Mutating a minibinder against ribosomal protein uL24

The target was large ribosomal subunit protein uL24 from the TACK group of archaea.

Target sequence: MGRGDGSGQGRALSAHLSDELSSEYGIRSLRVRVGDVVKVMRGSYKGVEGRVLRVYPKEGRLAIEGLNRQNSRGESVPIKVHASKVMLIRLNLEDKLRREKLESLKSRASGTGEGETHG

Starting binder sequence: QEELEELERFLRSDLDPEELRLYFENRDIFEDIRRKYGLSYVDVEDIVLGFLTLVNGRPLNYADEEIKRAALEVYRLAKERAAQ

Co-folded model of the target and the binder:
Amino acid sequence: MGRGDGSGQGRALSAHLSDELSSEYGIRSLRVRVGDVVKVMRGSYKGVEGRVLRVYPKEGRLAIEGLNRQNSRGESVPIKVHASKVMLIRLNLEDKLRREKLESLKSRASGTGEGETHG
Amino acid sequence: QEELEELERFLRSDLDPEELRLYFENRDIFEDIRRKYGLSYVDVEDIVLGFLTLVNGRPLNYADEEIKRAALEVYRLAKERAAQ
């Protein structure tokens, strides 16, 4: 299993969208970007919401603002949360290309695109 | 088994040497508790971090009661082992 291409394809880090976002855009998951807001849905930090500070695609994990732990030397280190444990609740739309893609998806989901009919 | 190898690869990258030693000394306990609670290895990493928090004398402020109980149980068993 895990056969995509081996390294690159399986390294895109996606997370599930909230019900609200999923309905809005007509998709169930999306590639996570720095600046997205996620909610931790299970595990030690269940219920925490925060902005994504960093994405670790090879590890399948992300760092969330405010989530740190202390190591054995007393140093504060970030907690890396597995993407399977989080849900996207708000999307960073500063990137024009991402925003345009999402608006296109939104048009298809609502059926408001010109020249398209879904009865 | 592949999921265990992935977990341990992550732990080796994320834990300092003392934390890593504590994990491996108690690896059997983590596995027993994983099986007892029917957890994935993704959940085990939370239990490992909870255990390390307890070893450092800090309370667990976890909302997930099952993960919290599992971490406390690992800690208790590890402490009992050390006392023998």
């Amino acid at each position: 299993m895990g056969r995509g291409d081996g390294s690159g394809q399986g390294r895109a880090l996606s997370a599930h969208l909230s019900d609200e976002l999923s309905s809005e855009y007509g998709i169930r998951s999306l590639r996570v970007r720095v600046g997205d807001v996620v909610k931790v849905m299970r595990g030690s930090y269940k219920g925490v919401e925060g902005r994504v500070l960093r994405v670790y695609p090879k590890e399948g994990r992300l760092a969330i603002e405010g989530l740190n732990r202390q190591n054995s030397r007393g140093e504060s280190v970030p907690i890396k949360v597995h993407a399977s444990k989080v849900m996207l609740i708000r999307l960073n739309l500063e990137d024009k290309l991402r925003r345009e893609k999402l608006e296109s998806l939104k048009s298809r989901a609502s059926g408001t695109g010109e020249g398209e009919t879904h009865g | 088994q592949e999921e265990l190898e992935e977990l341990e690869r992550f732990l080796r990258s994320d834990l300092d040497p003392e934390e890593l030693r504590l994990y491996f000394e108690n690896r059997d306990i983590f596995e027993d508790i994983r099986r007892k609670y029917g957890l994935s290895y993704v959940d085990v990493e939370d239990i490992v971090l909870g255990f390390l928090t307890l070893v450092n004398g800090r309370p667990l402020n976890y909302a997930d009661e099952e993960i919290k109980r599992a971490a406390l149980e690992v800690y208790r068993l590890a402490k009992e082992r050390a006392a023998q």

All structures and outcomes described here were predicted computationally, and none has been tested by experiment.

The first design combined the loop mutations L15->Y and S40->W, and it underperformed the starting sequence in silico by a wide margin. The binder's L15 had only grazed target R69, while its S40 had no consistent partner. With both side chains enlarged, the complex could not be modelled reliably, and the cause could not be traced to either one.

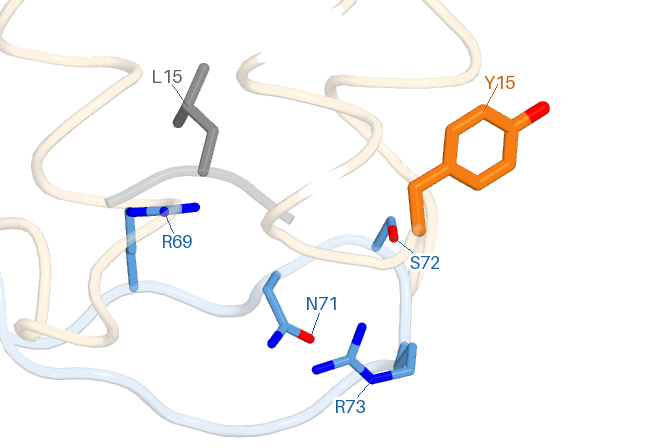
L15->Y overlaid on the earlier pose near target R69, N71, S72 and R73, with the old side chain gray, the new one orange and target residues blue. Only one of the repeated predictions is pictured each time, with dashes for its possible hydrogen bonds; a bond that most other predictions lack is treated as absent in the text.

With F10->Y, in helix 1, predicted affinity was lower. Tyrosine lay against target R61 and K80 just as phenylalanine had. The added hydroxyl may have been awkward to accommodate, but the contacts did not explain the decline.

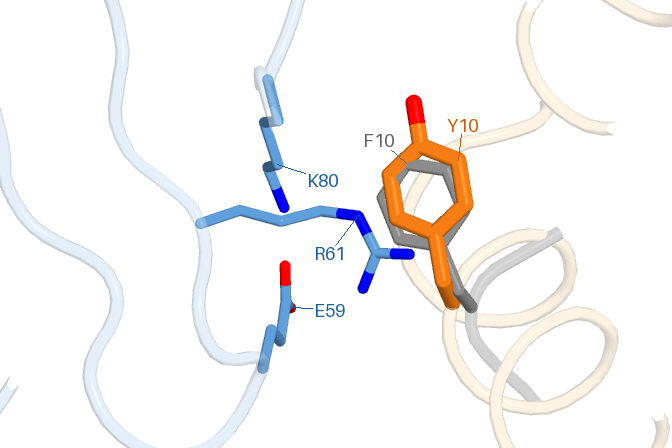
F10->Y with target E59, R61 and K80.

Pairing E19->L in helix 2 with A63->I in a loop gave a much lower predicted affinity. The binder's E19 had formed a salt bridge with target R69, rested against N71 and hydrogen-bonded to the S72 backbone, whereas its A63 merely brushed target S44 and K46. No dependable binding mode emerged. Leucine cannot supply those polar bonds, although this design could not separate the two mutations.

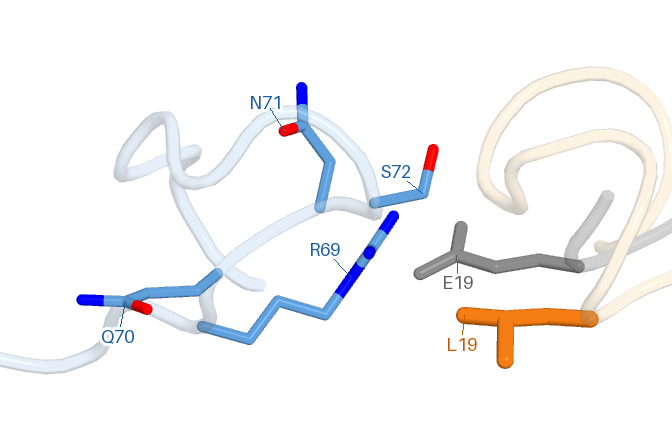
E19->L with target R69, Q70, N71 and S72.

L49->E, in helix 3, outperformed the starting sequence in silico. Leucine had leaned on target R69. Glutamate kept that contact and also reached target Y45, lying against it and forming a hydrogen bond. A side chain with both a carbon stem and a polar tip seemed to suit this spot. This design became the parent sequence, the basis for further mutations and comparisons.

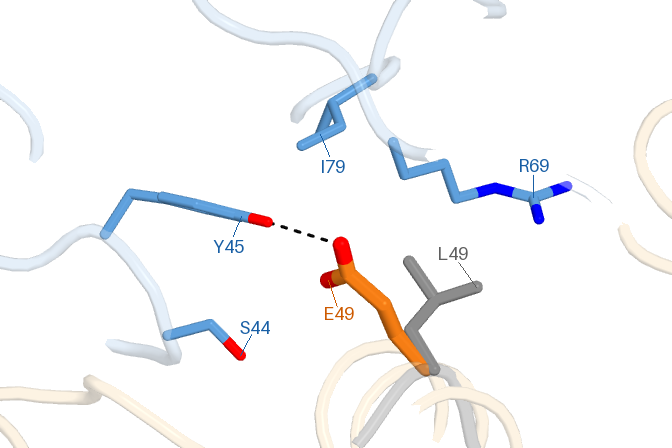
L49->E with target S44, Y45, R69 and I79.

The next design carried F10->I and the loop mutation R58->F, and it greatly underperformed in silico. In the parent sequence, the F10 ring lay against target R61 and K80, and the binder's R58 lightly touched target Q70. The new complex was too uncertain to interpret. Losing the flat ring, the long polar arginine or both could have been responsible.

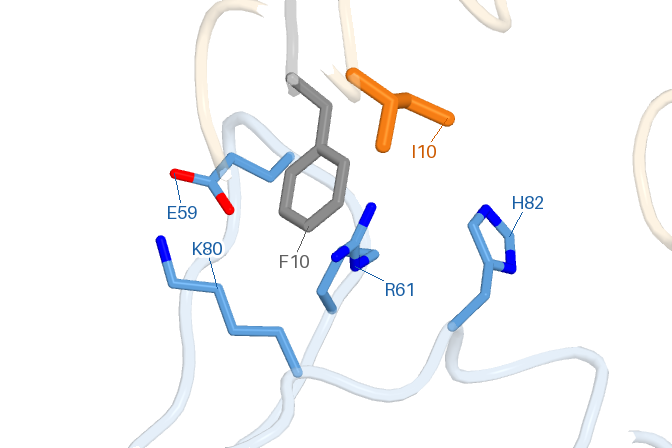
F10->I with target E59, R61, K80 and H82.

Predicted affinity fell when E49->L was combined with the loop mutation Y62->N. The restored leucine touched target R69 but lost the bond to target Y45. The binder's Y62 had rested on target S44, whereas N62 met target Y45 and made a backbone hydrogen bond with target K46. The decline agreed with the earlier benefit of glutamate at binder position 49, leaving the effect of Y62->N unresolved.

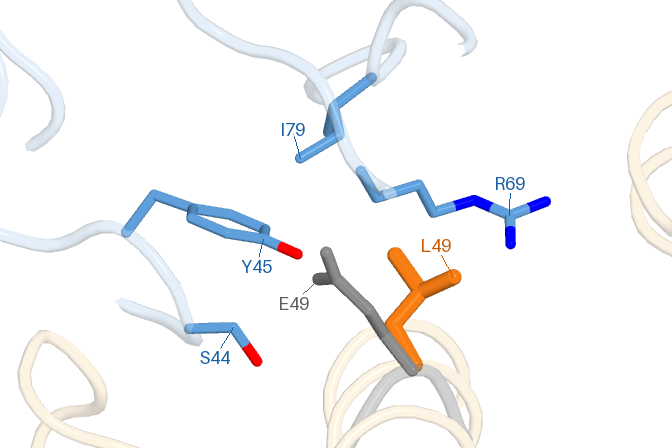
E49->L with target S44, Y45, R69 and I79.

V42->D, in helix 3, lowered predicted affinity sharply. Valine had nestled against target H82 and K85, with its backbone hydrogen-bonded to K85. Aspartate gave up these interactions for a salt bridge with target R42. A new charge pair was apparently a poor exchange for a small nonpolar side chain that fitted its surroundings.

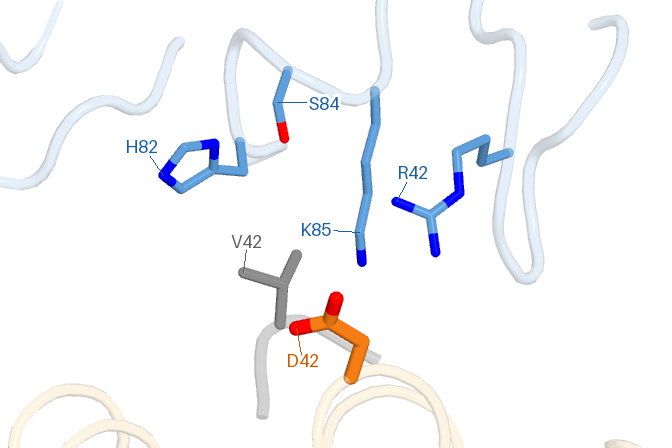
V42->D with target R42, H82, S84 and K85.

The design with E19->D underperformed the parent sequence in silico. Aspartate has the same charge as glutamate but is one carbon shorter. It lost the salt bridge to target R69 and the hydrogen bond to the target S72 backbone, and only skimmed N71 and S72. This suggested that reach mattered along with charge.

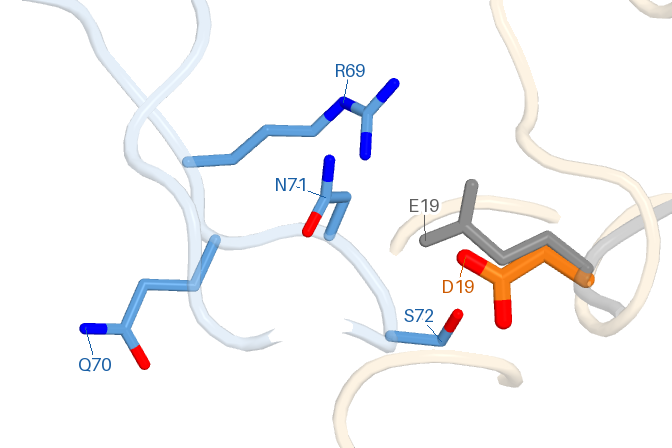
E19->D with target R69, Q70, N71 and S72.

For S40->A, predicted affinity was far lower. Serine had made only marginal contact with target R42, and alanine had no lasting contact, yet the binder shifted on the target. The serine hydroxyl may have helped shape the loop before helix 3, but its direct contacts could not account for so large an effect.

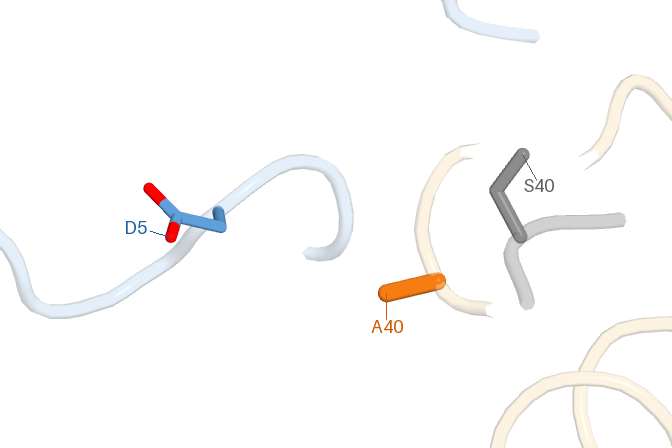
S40->A with target D5, the old binder overlaid on the new pose.

Tested alone, E19->L underperformed in silico by a large margin. Leucine lost all of the glutamate's interactions with target R69, N71 and S72, and new contacts elsewhere, including binder D64 against target K46, did not compensate. This mutation was therefore enough to cause a large drop without A63->I. Together with the aspartate result, it pointed to a need for a long acidic side chain.

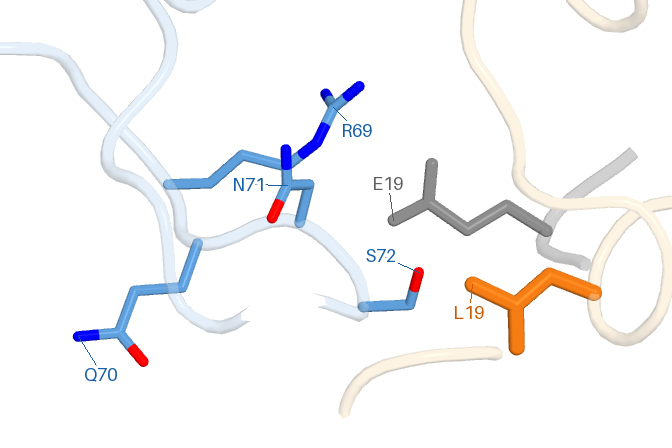
E19->L with target R69, Q70, N71 and S72.

A design with L15->F in the loop after helix 1 and E45->Q in helix 3 had a higher predicted affinity. Phenylalanine settled against target R69, which leucine had hardly reached. Glutamine replaced a salt bridge to target R61 with a hydrogen bond and added another to the target K80 backbone, as an amide can donate hydrogen bonds where a carboxylate cannot. Meanwhile, binder D14 switched its salt bridge from target R69 to R61. Neither mutation could be credited alone, and both entered the parent sequence.

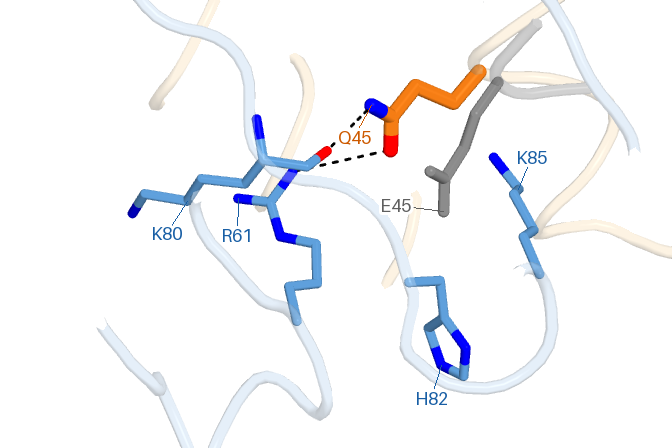
E45->Q with target R61, K80, H82 and K85.

F10->E together with the loop mutation D64->E markedly underperformed in silico. The binder's F10 had lain against target E59 and R61. Glutamate kept R61 and hydrogen-bonded to target H82, but lost contact with E59, whose like charge may have repelled it. Binder E64 retained the hydrogen bond to the target G43 backbone but lost the aspartate's close fit against target G43 and K46. Either change could have contributed.

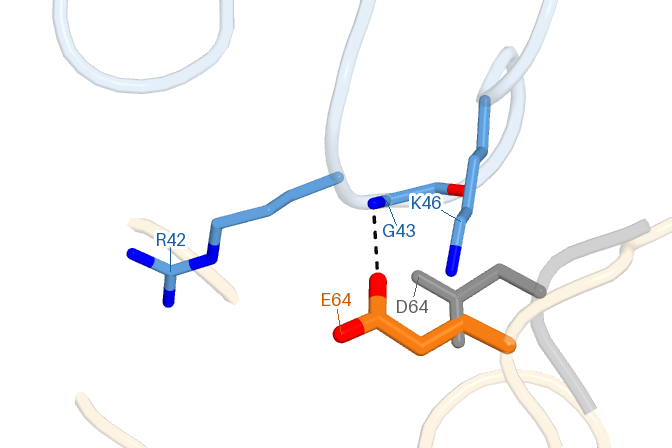
D64->E with target R42, G43 and K46.

After D46->E, in helix 3, predicted affinity was lower. Aspartate had fitted against target G43 and S44, hydrogen-bonding to both the side chain and backbone of S44 and pairing with target K85. Glutamate kept much of this but moved from target G43 toward Y45. Nearby, binder V42 lost its backbone bond to target K85, and binder D43 traded target R42 for K85. The extra length probably disturbed a closely fitted network.

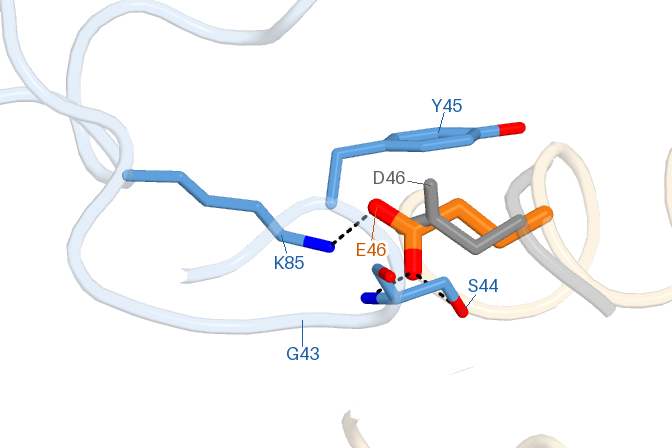
D46->E with target G43, S44, Y45 and K85.

Two helix 3 mutations, D43->I and E49->Q, gave a steep drop in predicted affinity. Isoleucine touched target R42 and K85 but could not reproduce the aspartate's salt bridge to R42. Glutamine lost the hydrogen bond to target Y45 and sat only loosely near target S44, Y45 and I79. Removing two acids opposite a basic surface plausibly hurt, though their separate effects were unknown.

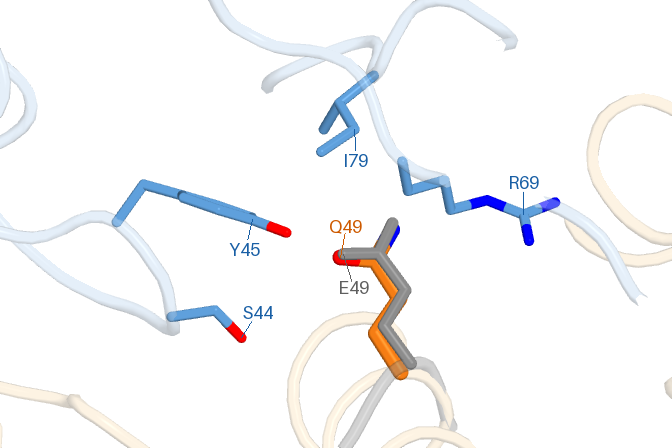
E49->Q with target S44, Y45, R69 and I79.

R58->N strongly underperformed the parent sequence in silico. There the binder's arginine had hydrogen-bonded to target Q70, while the shorter asparagine found no regular partner. Binder E49 also lost its hold on target Y45 and R69. Because the bond to Q70 came and went between models, the arginine may have mattered more for organizing its surroundings.

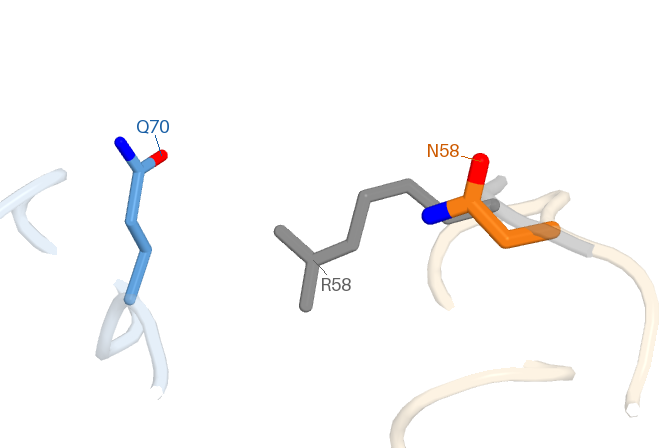
R58->N with target Q70.

Predicted affinity was much lower with F15->E. The ring's contact with target R69 gave way to a faint one with target R73, and neighboring binder D14 lost its bonds to target R61 and R69. Although an acid might seem a natural partner for arginine, this loop position appeared to favor a nonpolar side chain.

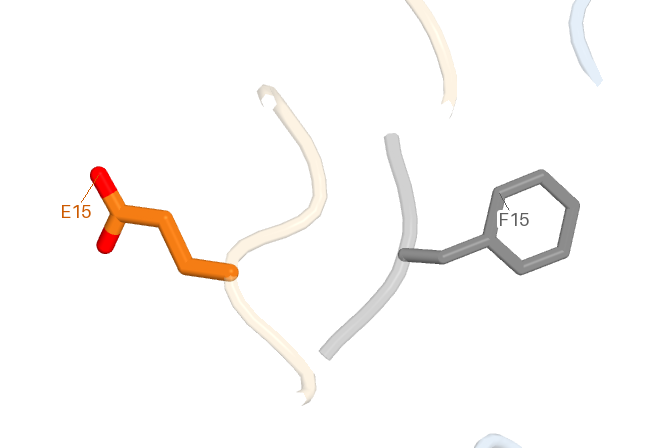
F15->E, with the old binder overlaid on the new pose and no target residue near enough to draw.

D14->Y, at the end of helix 1, outperformed the parent sequence in silico. Aspartate had formed a salt bridge with target R61 and a backbone hydrogen bond to target R69. Tyrosine gave up the salt bridge but kept the backbone bond, lay against target R69, I79 and K80, and added hydrogen bonds to R69 and the K80 backbone. Its ring could cover nonpolar surface while its hydroxyl remained available for bonding, which likely explained the gain. The mutation was kept.

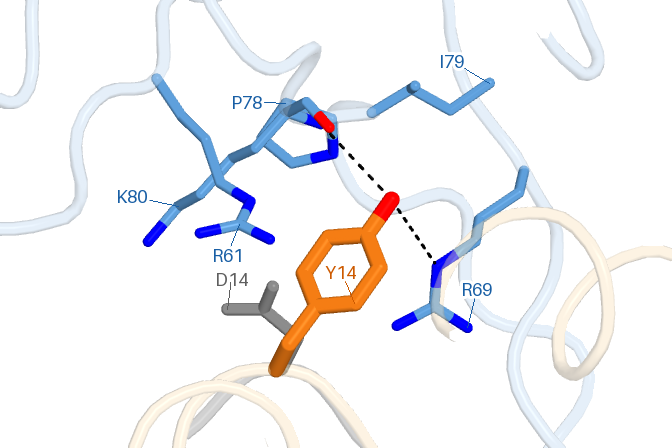
D14->Y with target R61, R69, P78, I79 and K80.

That design was the best overall, carrying D14->Y, L15->F, E45->Q and L49->E. Its predicted affinity was far higher than that of the starting sequence, and its interface was modelled with confidence.

Final binder sequence: QEELEELERFLRSYFDPEELRLYFENRDIFEDIRRKYGLSYVDVQDIVEGFLTLVNGRPLNYADEEIKRAALEVYRLAKERAAQ

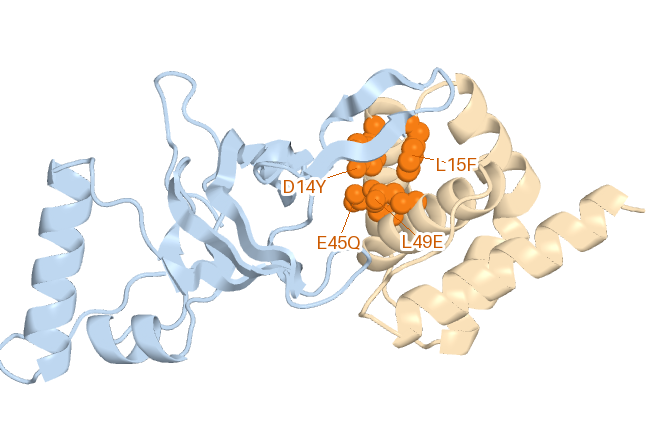
The final complex, with the target pale blue, the binder pale orange and the side chains that differ from the start as orange spheres.

The predictions favored aromatic binder residues along target R61, R69, I79 and K80: phenylalanine at position 10, tyrosine at 14 and phenylalanine at 15. The last was gained only together with glutamine at 45, which bonded to target R61 and the K80 backbone. They also favored acids of particular lengths: glutamate at binder position 19 for target R69 and S72, aspartate at 46 for target S44 and K85, and glutamate at 49 for target Y45. Binder V42 was best left small and nonpolar beside target H82, and binder S40 and R58 were worth keeping despite their sparse contacts. The evidence for keeping binder D43 and D64 came only from paired mutations.

The changes to avoid, by these predictions, were an acid at binder position 15 or 42, a hydroxyl on the ring at 10, a shorter or nonpolar residue at 19, and a longer acid at 46. Although the target surface was rich in arginine and lysine, the models rewarded negative charge only where the side chain also fitted.